Biochemist: The target is a C2H2-type domain-containing protein from Gemmatimonadota: MALSGRADDPKLEQLARAVFAMFPQCHRCGQTIARFEDADVRVHVQRAVHRGPCPPPPIVERVLPPASER

The binder is a nanobody, numbered sequentially like the target, and it starts as: DVQLVESGGGSVQAGGSLRLSCAASGKTFSIYMMGWFRQAPGKEREGVAAGVPGSGRTYYADSVKGRFTVSLDNAENTVYLQMNSLKPEDTALYYCAAIVQDLDSSGNPVYNTYWGQGTQVTVSS

Structure prediction before any mutation:
Amino acid sequence: MALSGRADDPKLEQLARAVFAMFPQCHRCGQTIARFEDADVRVHVQRAVHRGPCPPPPIVERVLPPASER
Amino acid sequence: DVQLVESGGGSVQAGGSLRLSCAASGKTFSIYMMGWFRQAPGKEREGVAAGVPGSGRTYYADSVKGRFTVSLDNAENTVYLQMNSLKPEDTALYYCAAIVQDLDSSGNPVYNTYWGQGTQVTVSS
């Protein structure tokens, strides 16, 4: 088994796509990787990481706490 | 070839629970990964949860985290999906999938993905 999927090997690419479809979570940052093209899929350990730097976590809209908690 | 048989689907009220099972059977095979997907009418199939035998690593889609639990029984080649706090938006056809390692004629590893036929989960409000 190769250490990571090779894009030019059809069997390894097929496996890498299957691993990503099941487990698209970046092992480095914990976020879901948006596209297969953004993933470095390491088939020997059934993991994916972002090919480049991990994106920052999404910014969630904050709501002021209820008046009773201020 | 490997056959995947799902069970445990059905109809429940919102807030209810269901437990899905998927058993893999067939001649000589090694399970590489197993997981669950779902597809609602008019929507694309989406991954729900997955597990890696051996290491025990698990993955959950954000929409189900904290409500669904995937587990694997390696001795029985079976994956389970415990679904709690079900919502109407969880209504879908749920599919089991497995990546299986086999060997080609030269003795090299070959990986294939197998799919079950699906089990319906319907959550009424």

How does it sit?

Structural biologist: All structures and binding effects here are predictions; none of these binders was made or assayed. The binder's Y32 and M33 in CDR1, framework F37, A50 in CDR2, and I99 and Y111 in CDR3 cover a hydrophobic helical face of the target: L15, A18, V19, A21 and M22. V52, R57 and Y59 in CDR2 surround the target's loop residue F23. Y32 hydrogen-bonds to the target backbone at V43, and R57 at V45 and Q46. Each variant is compared with the reference, the best design so far.

Biochemist: What happens with Y32W and Y111R together?

Structural biologist: They give a large predicted loss. Both tyrosines lay against the target's L15, with Y32 also reaching V19 and Q46. The variant cannot be placed reliably, so its contacts are unknown, and neither substitution can be singled out.

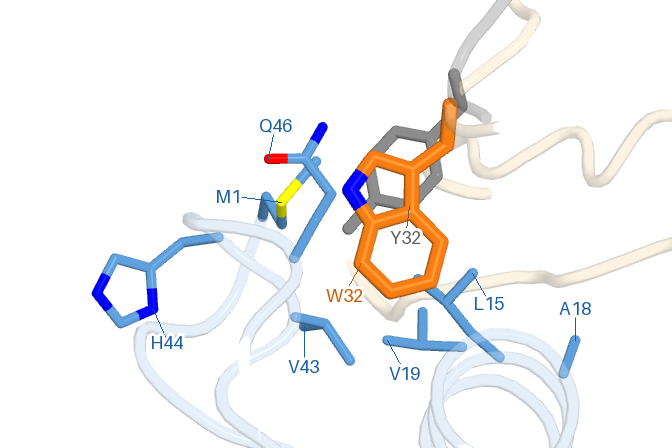
Y32W, overlaid on the earlier pose near target L15, V19 and Q46, with the old side chain gray, the new one orange and target residues blue. Dashes in these pictures mark polar contacts in a single prediction; the text goes by what most predictions agree on, which may be fewer bonds.

Biochemist: And A50G with A98M?

Structural biologist: That pair is expected to help, and becomes the reference. A50 rested on the target's M22, whereas glycine only grazes M22 and F23. Position 98 in CDR3 brushes M22 both before and after, and the binder's I99 now reaches the target's L15. The helix may settle better against CDR3, though either substitution could be responsible.

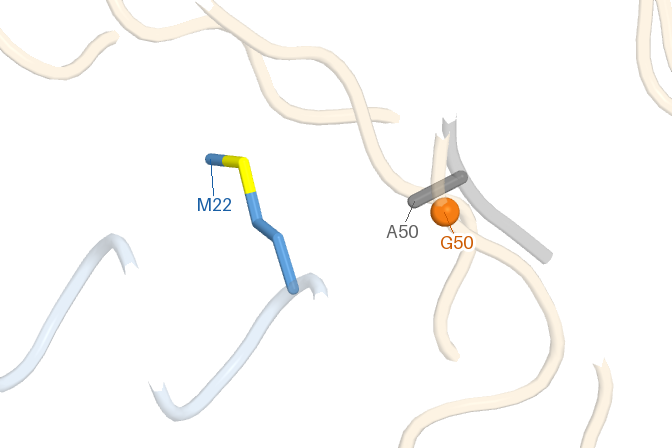
A50G beside target M22.

Biochemist: What about R57Y in CDR2?

Structural biologist: It is far inferior by the score. Arginine lies along the target's F23 and hydrogen-bonds to the Q46 backbone, despite the like charge of the target's R47 nearby. Tyrosine contacts F23, H27 and R47 but lacks that bond. Although the backbone of the binder's Y32 gains a bond to Q46, I infer that arginine's bond outweighs the added packing.

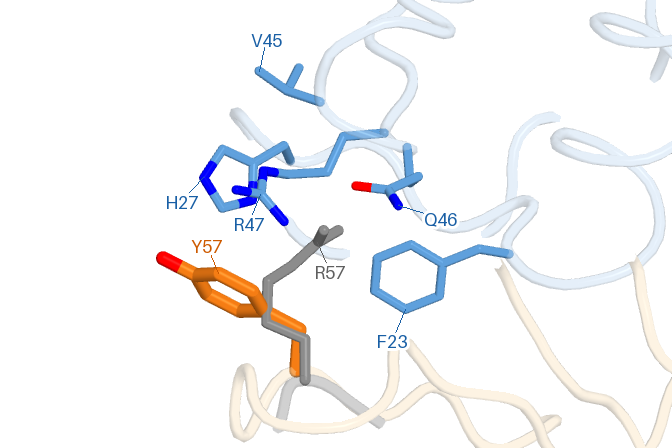
R57Y among target F23, H27, Q46 and R47.

Biochemist: How does Y32S fare?

Structural biologist: It is expected to hurt. Tyrosine bonded to the target's V43 backbone and leaned on Q46; serine just hydrogen-bonds to Q46. The binder's R57 picks up the target's H27, while its M33 loses F23. A small polar group probably fills this site too poorly.

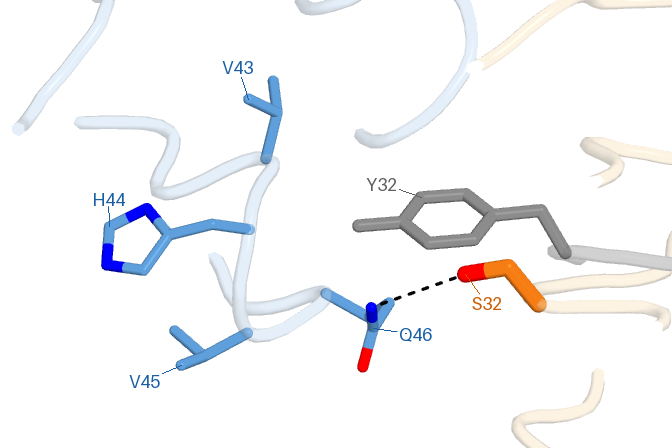
Y32S near target V43 and Q46.

Biochemist: Suppose R57K comes with T58R.

Structural biologist: The predicted loss is large. The binder's T58 only skimmed the target's F23 and Q25, and the variant has no trustworthy placement. Lysine keeps the charge but lacks arginine's flat, hydrogen-bonding guanidinium group. That might matter, but so might the extra arginine next door.

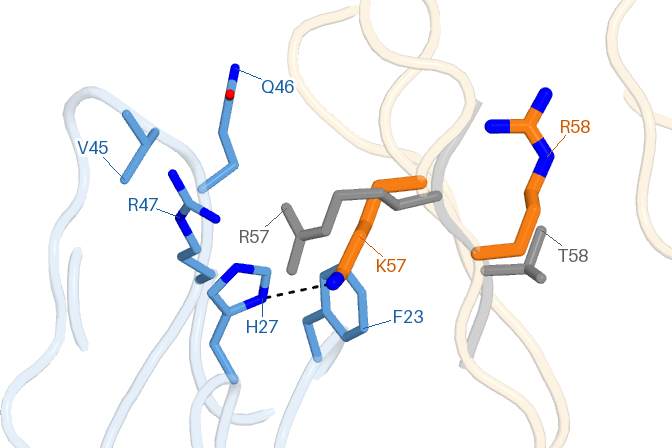
R57K with T58R, near target F23, Q46 and R47.

Biochemist: What does Y111V do in CDR3?

Structural biologist: It is expected to hurt badly. Tyrosine covered the target's L15, and with valine no dependable binding arrangement emerges. Valine is hydrophobic, but perhaps too short to span the gap, or its branching disturbs the loop.

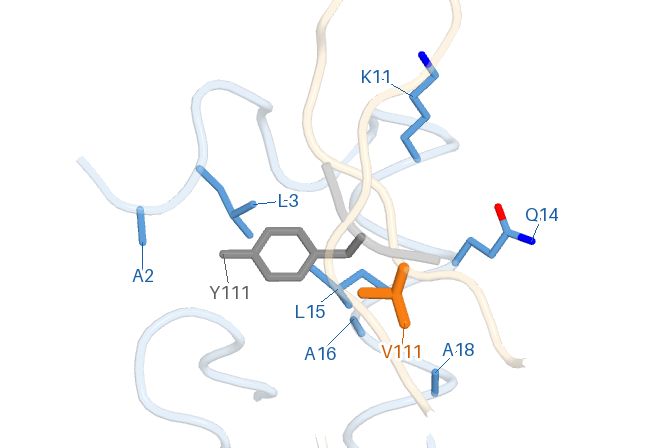
Y111V, overlaid on the earlier pose near target Q14, L15 and A18.

Biochemist: Take Y32H together with V52A.

Structural biologist: By the score, that is much inferior. Both original residues touched the target's Q46, with Y32 also bonding to the V43 backbone and V52 contacting F23. Shrinking both could leave that region underfilled, but the modelled complex is too uncertain to show this or to divide the blame.

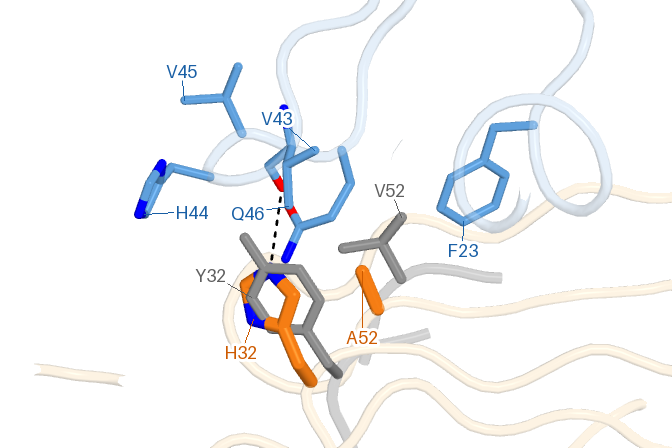
Y32H and V52A around target F23, V43 and Q46.

Biochemist: And R57N?

Structural biologist: A large predicted loss results. Asparagine still touches the target's F23 and removes the like charge near R47, but the bond to the Q46 backbone disappears. Its amide can donate hydrogen bonds, yet probably cannot reach that far.

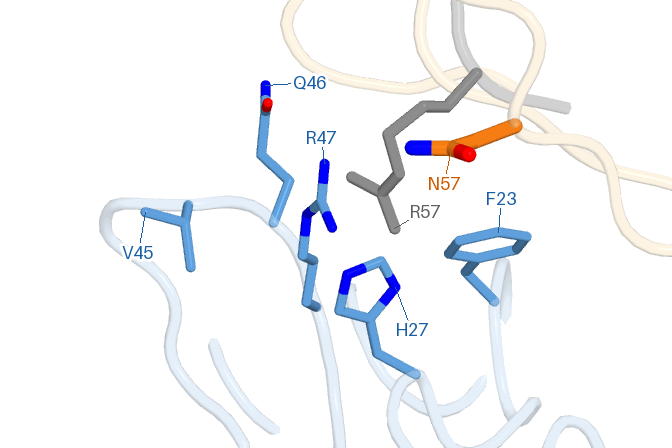
R57N near target F23, Q46 and R47.

Biochemist: What about R57S?

Structural biologist: Serine is expected to hurt, though less severely. It too keeps the target's F23 and loses the Q46 backbone bond, while the backbone of the binder's Y32 gains a bond to Q46. Tyrosine at 57 produced that same extra bond and did worse, so the contacts don't explain the milder cost.

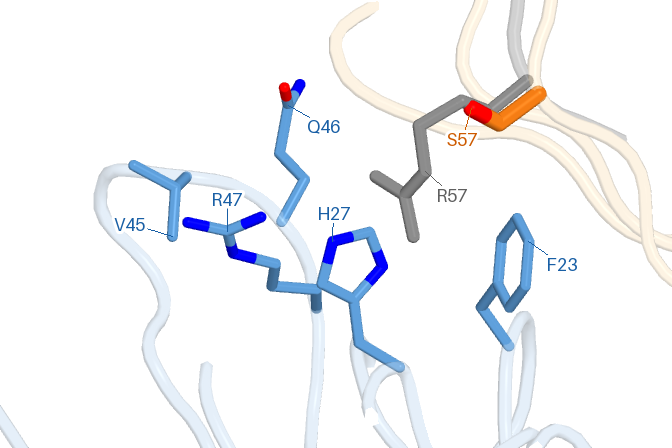
R57S near target F23, Q46 and R47.

Biochemist: What does Y32W do by itself?

Structural biologist: It brings a predicted gain and joins A50G and A98M in the reference. Tyrosine's bond to the target's V43 backbone goes, as does the contact of the binder's M33 with F23. In exchange, tryptophan nestles against the target's V19, V43 and Q46, and its own backbone bonds to Q46. The broader ring seems to suit this partly hydrophobic site. That casts suspicion on Y111R in the earlier pairing, although the background differed.

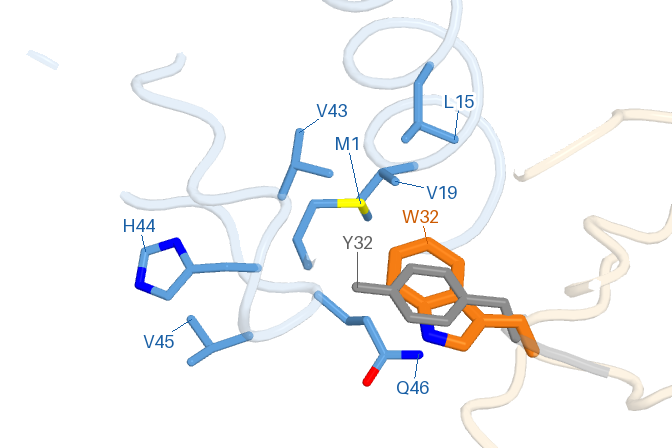
Y32W among target V19, V43 and Q46.

Biochemist: How about Y59P with A97F?

Structural biologist: Together they are expected to hurt greatly. The binder's Y59 lay across the target's F23, P24 and Q25 and hydrogen-bonded to its T32, while A97 in CDR3 scarcely met M22. The variant's position is unresolved. Proline could distort the backbone, or phenylalanine could crowd the nanobody's interior.

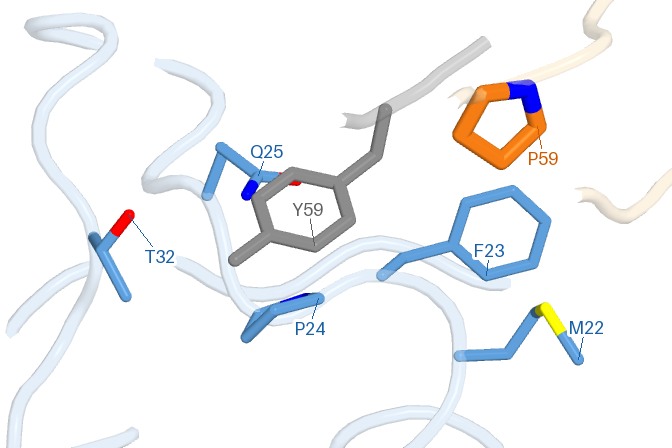
Y59P beside target F23, P24, Q25 and T32.

Biochemist: And Y59M alone?

Structural biologist: It is inferior by the score. Methionine preserves the contacts with the target's F23, P24 and Q25, but not the hydrogen bond to T32. This suggests that tyrosine's hydroxyl, or its flat ring, supplies something a flexible hydrophobic chain cannot.

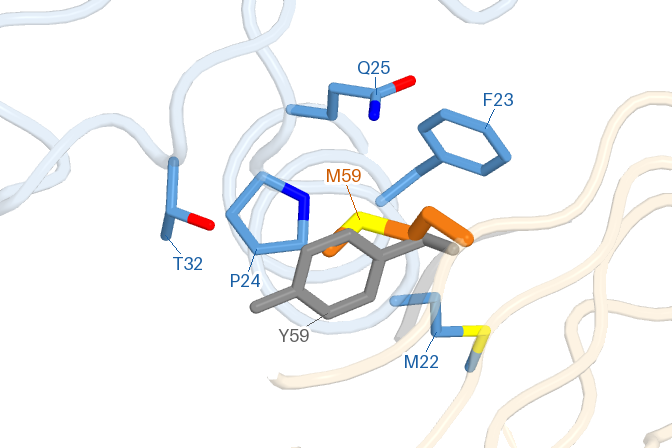
Y59M beside target F23, P24, Q25 and T32.

Biochemist: What if W32Y is combined with P109I?

Structural biologist: That gives a large predicted loss. Tyrosine recovers its bond to the target's V43 backbone but gives up tryptophan's packing with V19 and V43 and its backbone bond to Q46. The binder's position 109 makes no persistent target contact either way. Undoing the tryptophan plausibly costs something, and losing proline may loosen CDR3, though the contacts cannot show that.

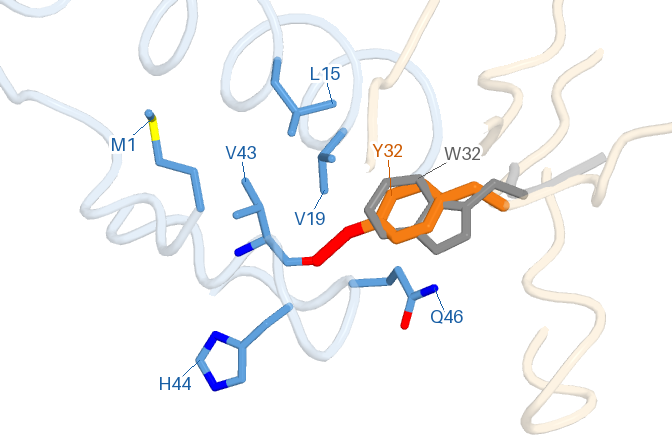
W32Y among target V19, V43 and Q46.

Biochemist: What comes of Y59S with T113N?

Structural biologist: The pair is expected to hurt. Serine keeps the target's F23 and hydrogen-bonds to Q25 and the M22 backbone, but loses P24 and T32. In CDR3, T113 sat against the target's A18, whereas asparagine only brushes A18 and M22. The new bonds apparently don't make up for thinner packing, though the two effects can't be separated.

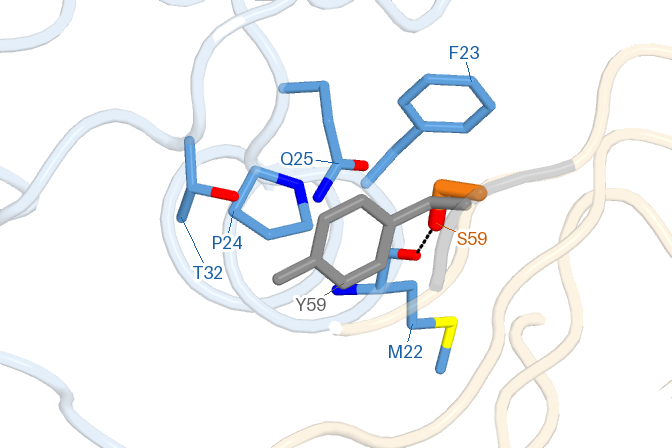
Y59S near target M22, F23, P24 and Q25.

Biochemist: And Y59S with G50Y?

Structural biologist: This variant is far inferior by the score, and no credible docked arrangement appears. Glycine lay just within reach of the target's M22 and F23, so tyrosine may not fit there. The ring at the binder's position 59 is gone too, so crowding remains a guess.

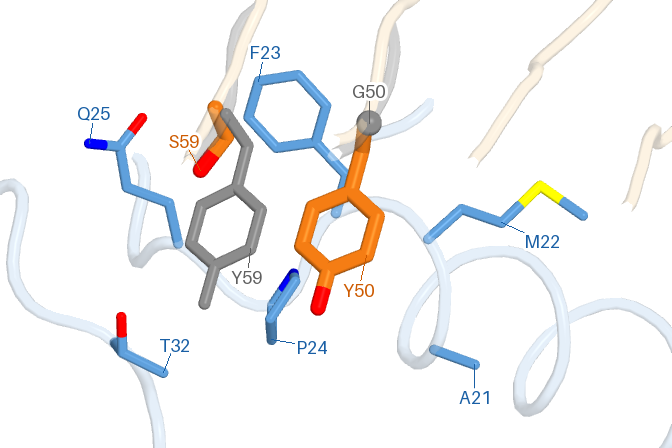
Y59S and G50Y, overlaid on the earlier pose near target M22, F23 and P24.

Biochemist: What about Y111Q?

Structural biologist: The score is essentially unchanged, and the reference keeps tyrosine. Glutamine contacts the target's L15 as tyrosine did, so a ring seems unnecessary. Compared with valine, tested before W32 was present, its longer chain may provide enough reach. Length isn't a guarantee, given the variant containing Y111R.

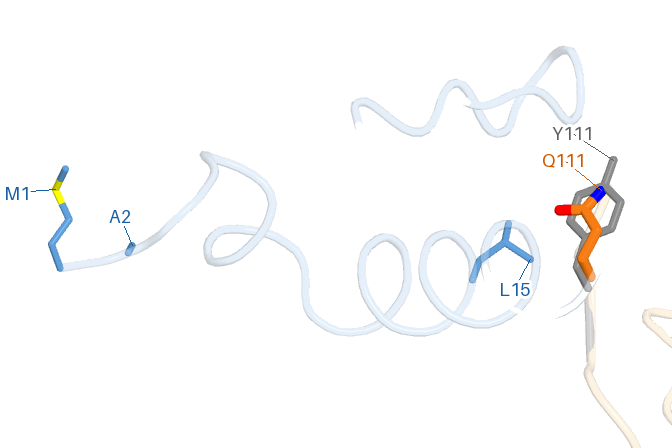
Y111Q near target M1, A2 and L15.

Biochemist: Which design comes out best overall?

Structural biologist: The one carrying Y32W, A50G and A98M. It is far superior to the start by the score, though its predicted interface is only moderately certain.

Its sequence is: DVQLVESGGGSVQAGGSLRLSCAASGKTFSIWMMGWFRQAPGKEREGVAGGVPGSGRTYYADSVKGRFTVSLDNAENTVYLQMNSLKPEDTALYYCAMIVQDLDSSGNPVYNTYWGQGTQVTVSS

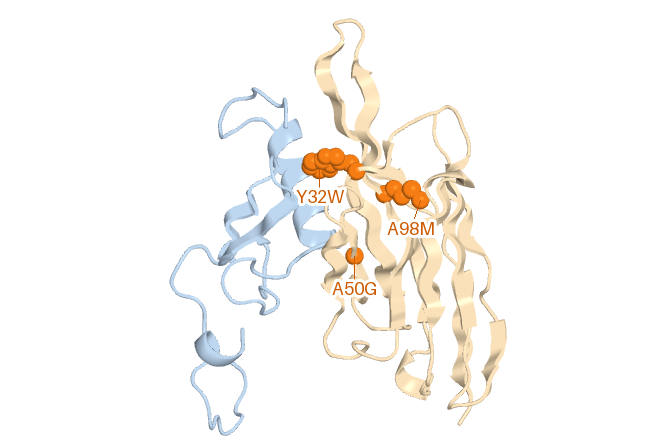
The final complex, with the target pale blue, the binder pale orange and side chains that differ from the start as orange spheres.

Biochemist: So what does this target want from a binder?

Structural biologist: The predictions favor hydrophobic cover for the target's helix from L15 to M22, supplied largely by the binder's M33, F37 and I99, with T113 beside the target's A18. At binder position 32, they prefer a broad ring, tryptophan, against the target's V19, V43 and Q46. Around the target's F23, they favor keeping V52, an arginine at 57 that reaches the Q46 backbone, and a tyrosine at 59 that combines packing with a bond to the target's T32. Binder position 111 takes tyrosine or glutamine against L15, and G50 with M98 is supported only as a pair.

They argue against serine at binder position 32, valine at 111, methionine at 59, and replacing R57 merely to relieve its like charge with the target's R47. Bulk at 50 or 97, proline at 59, arginine at 111 and removing P109 also look risky, though each appears only alongside another substitution.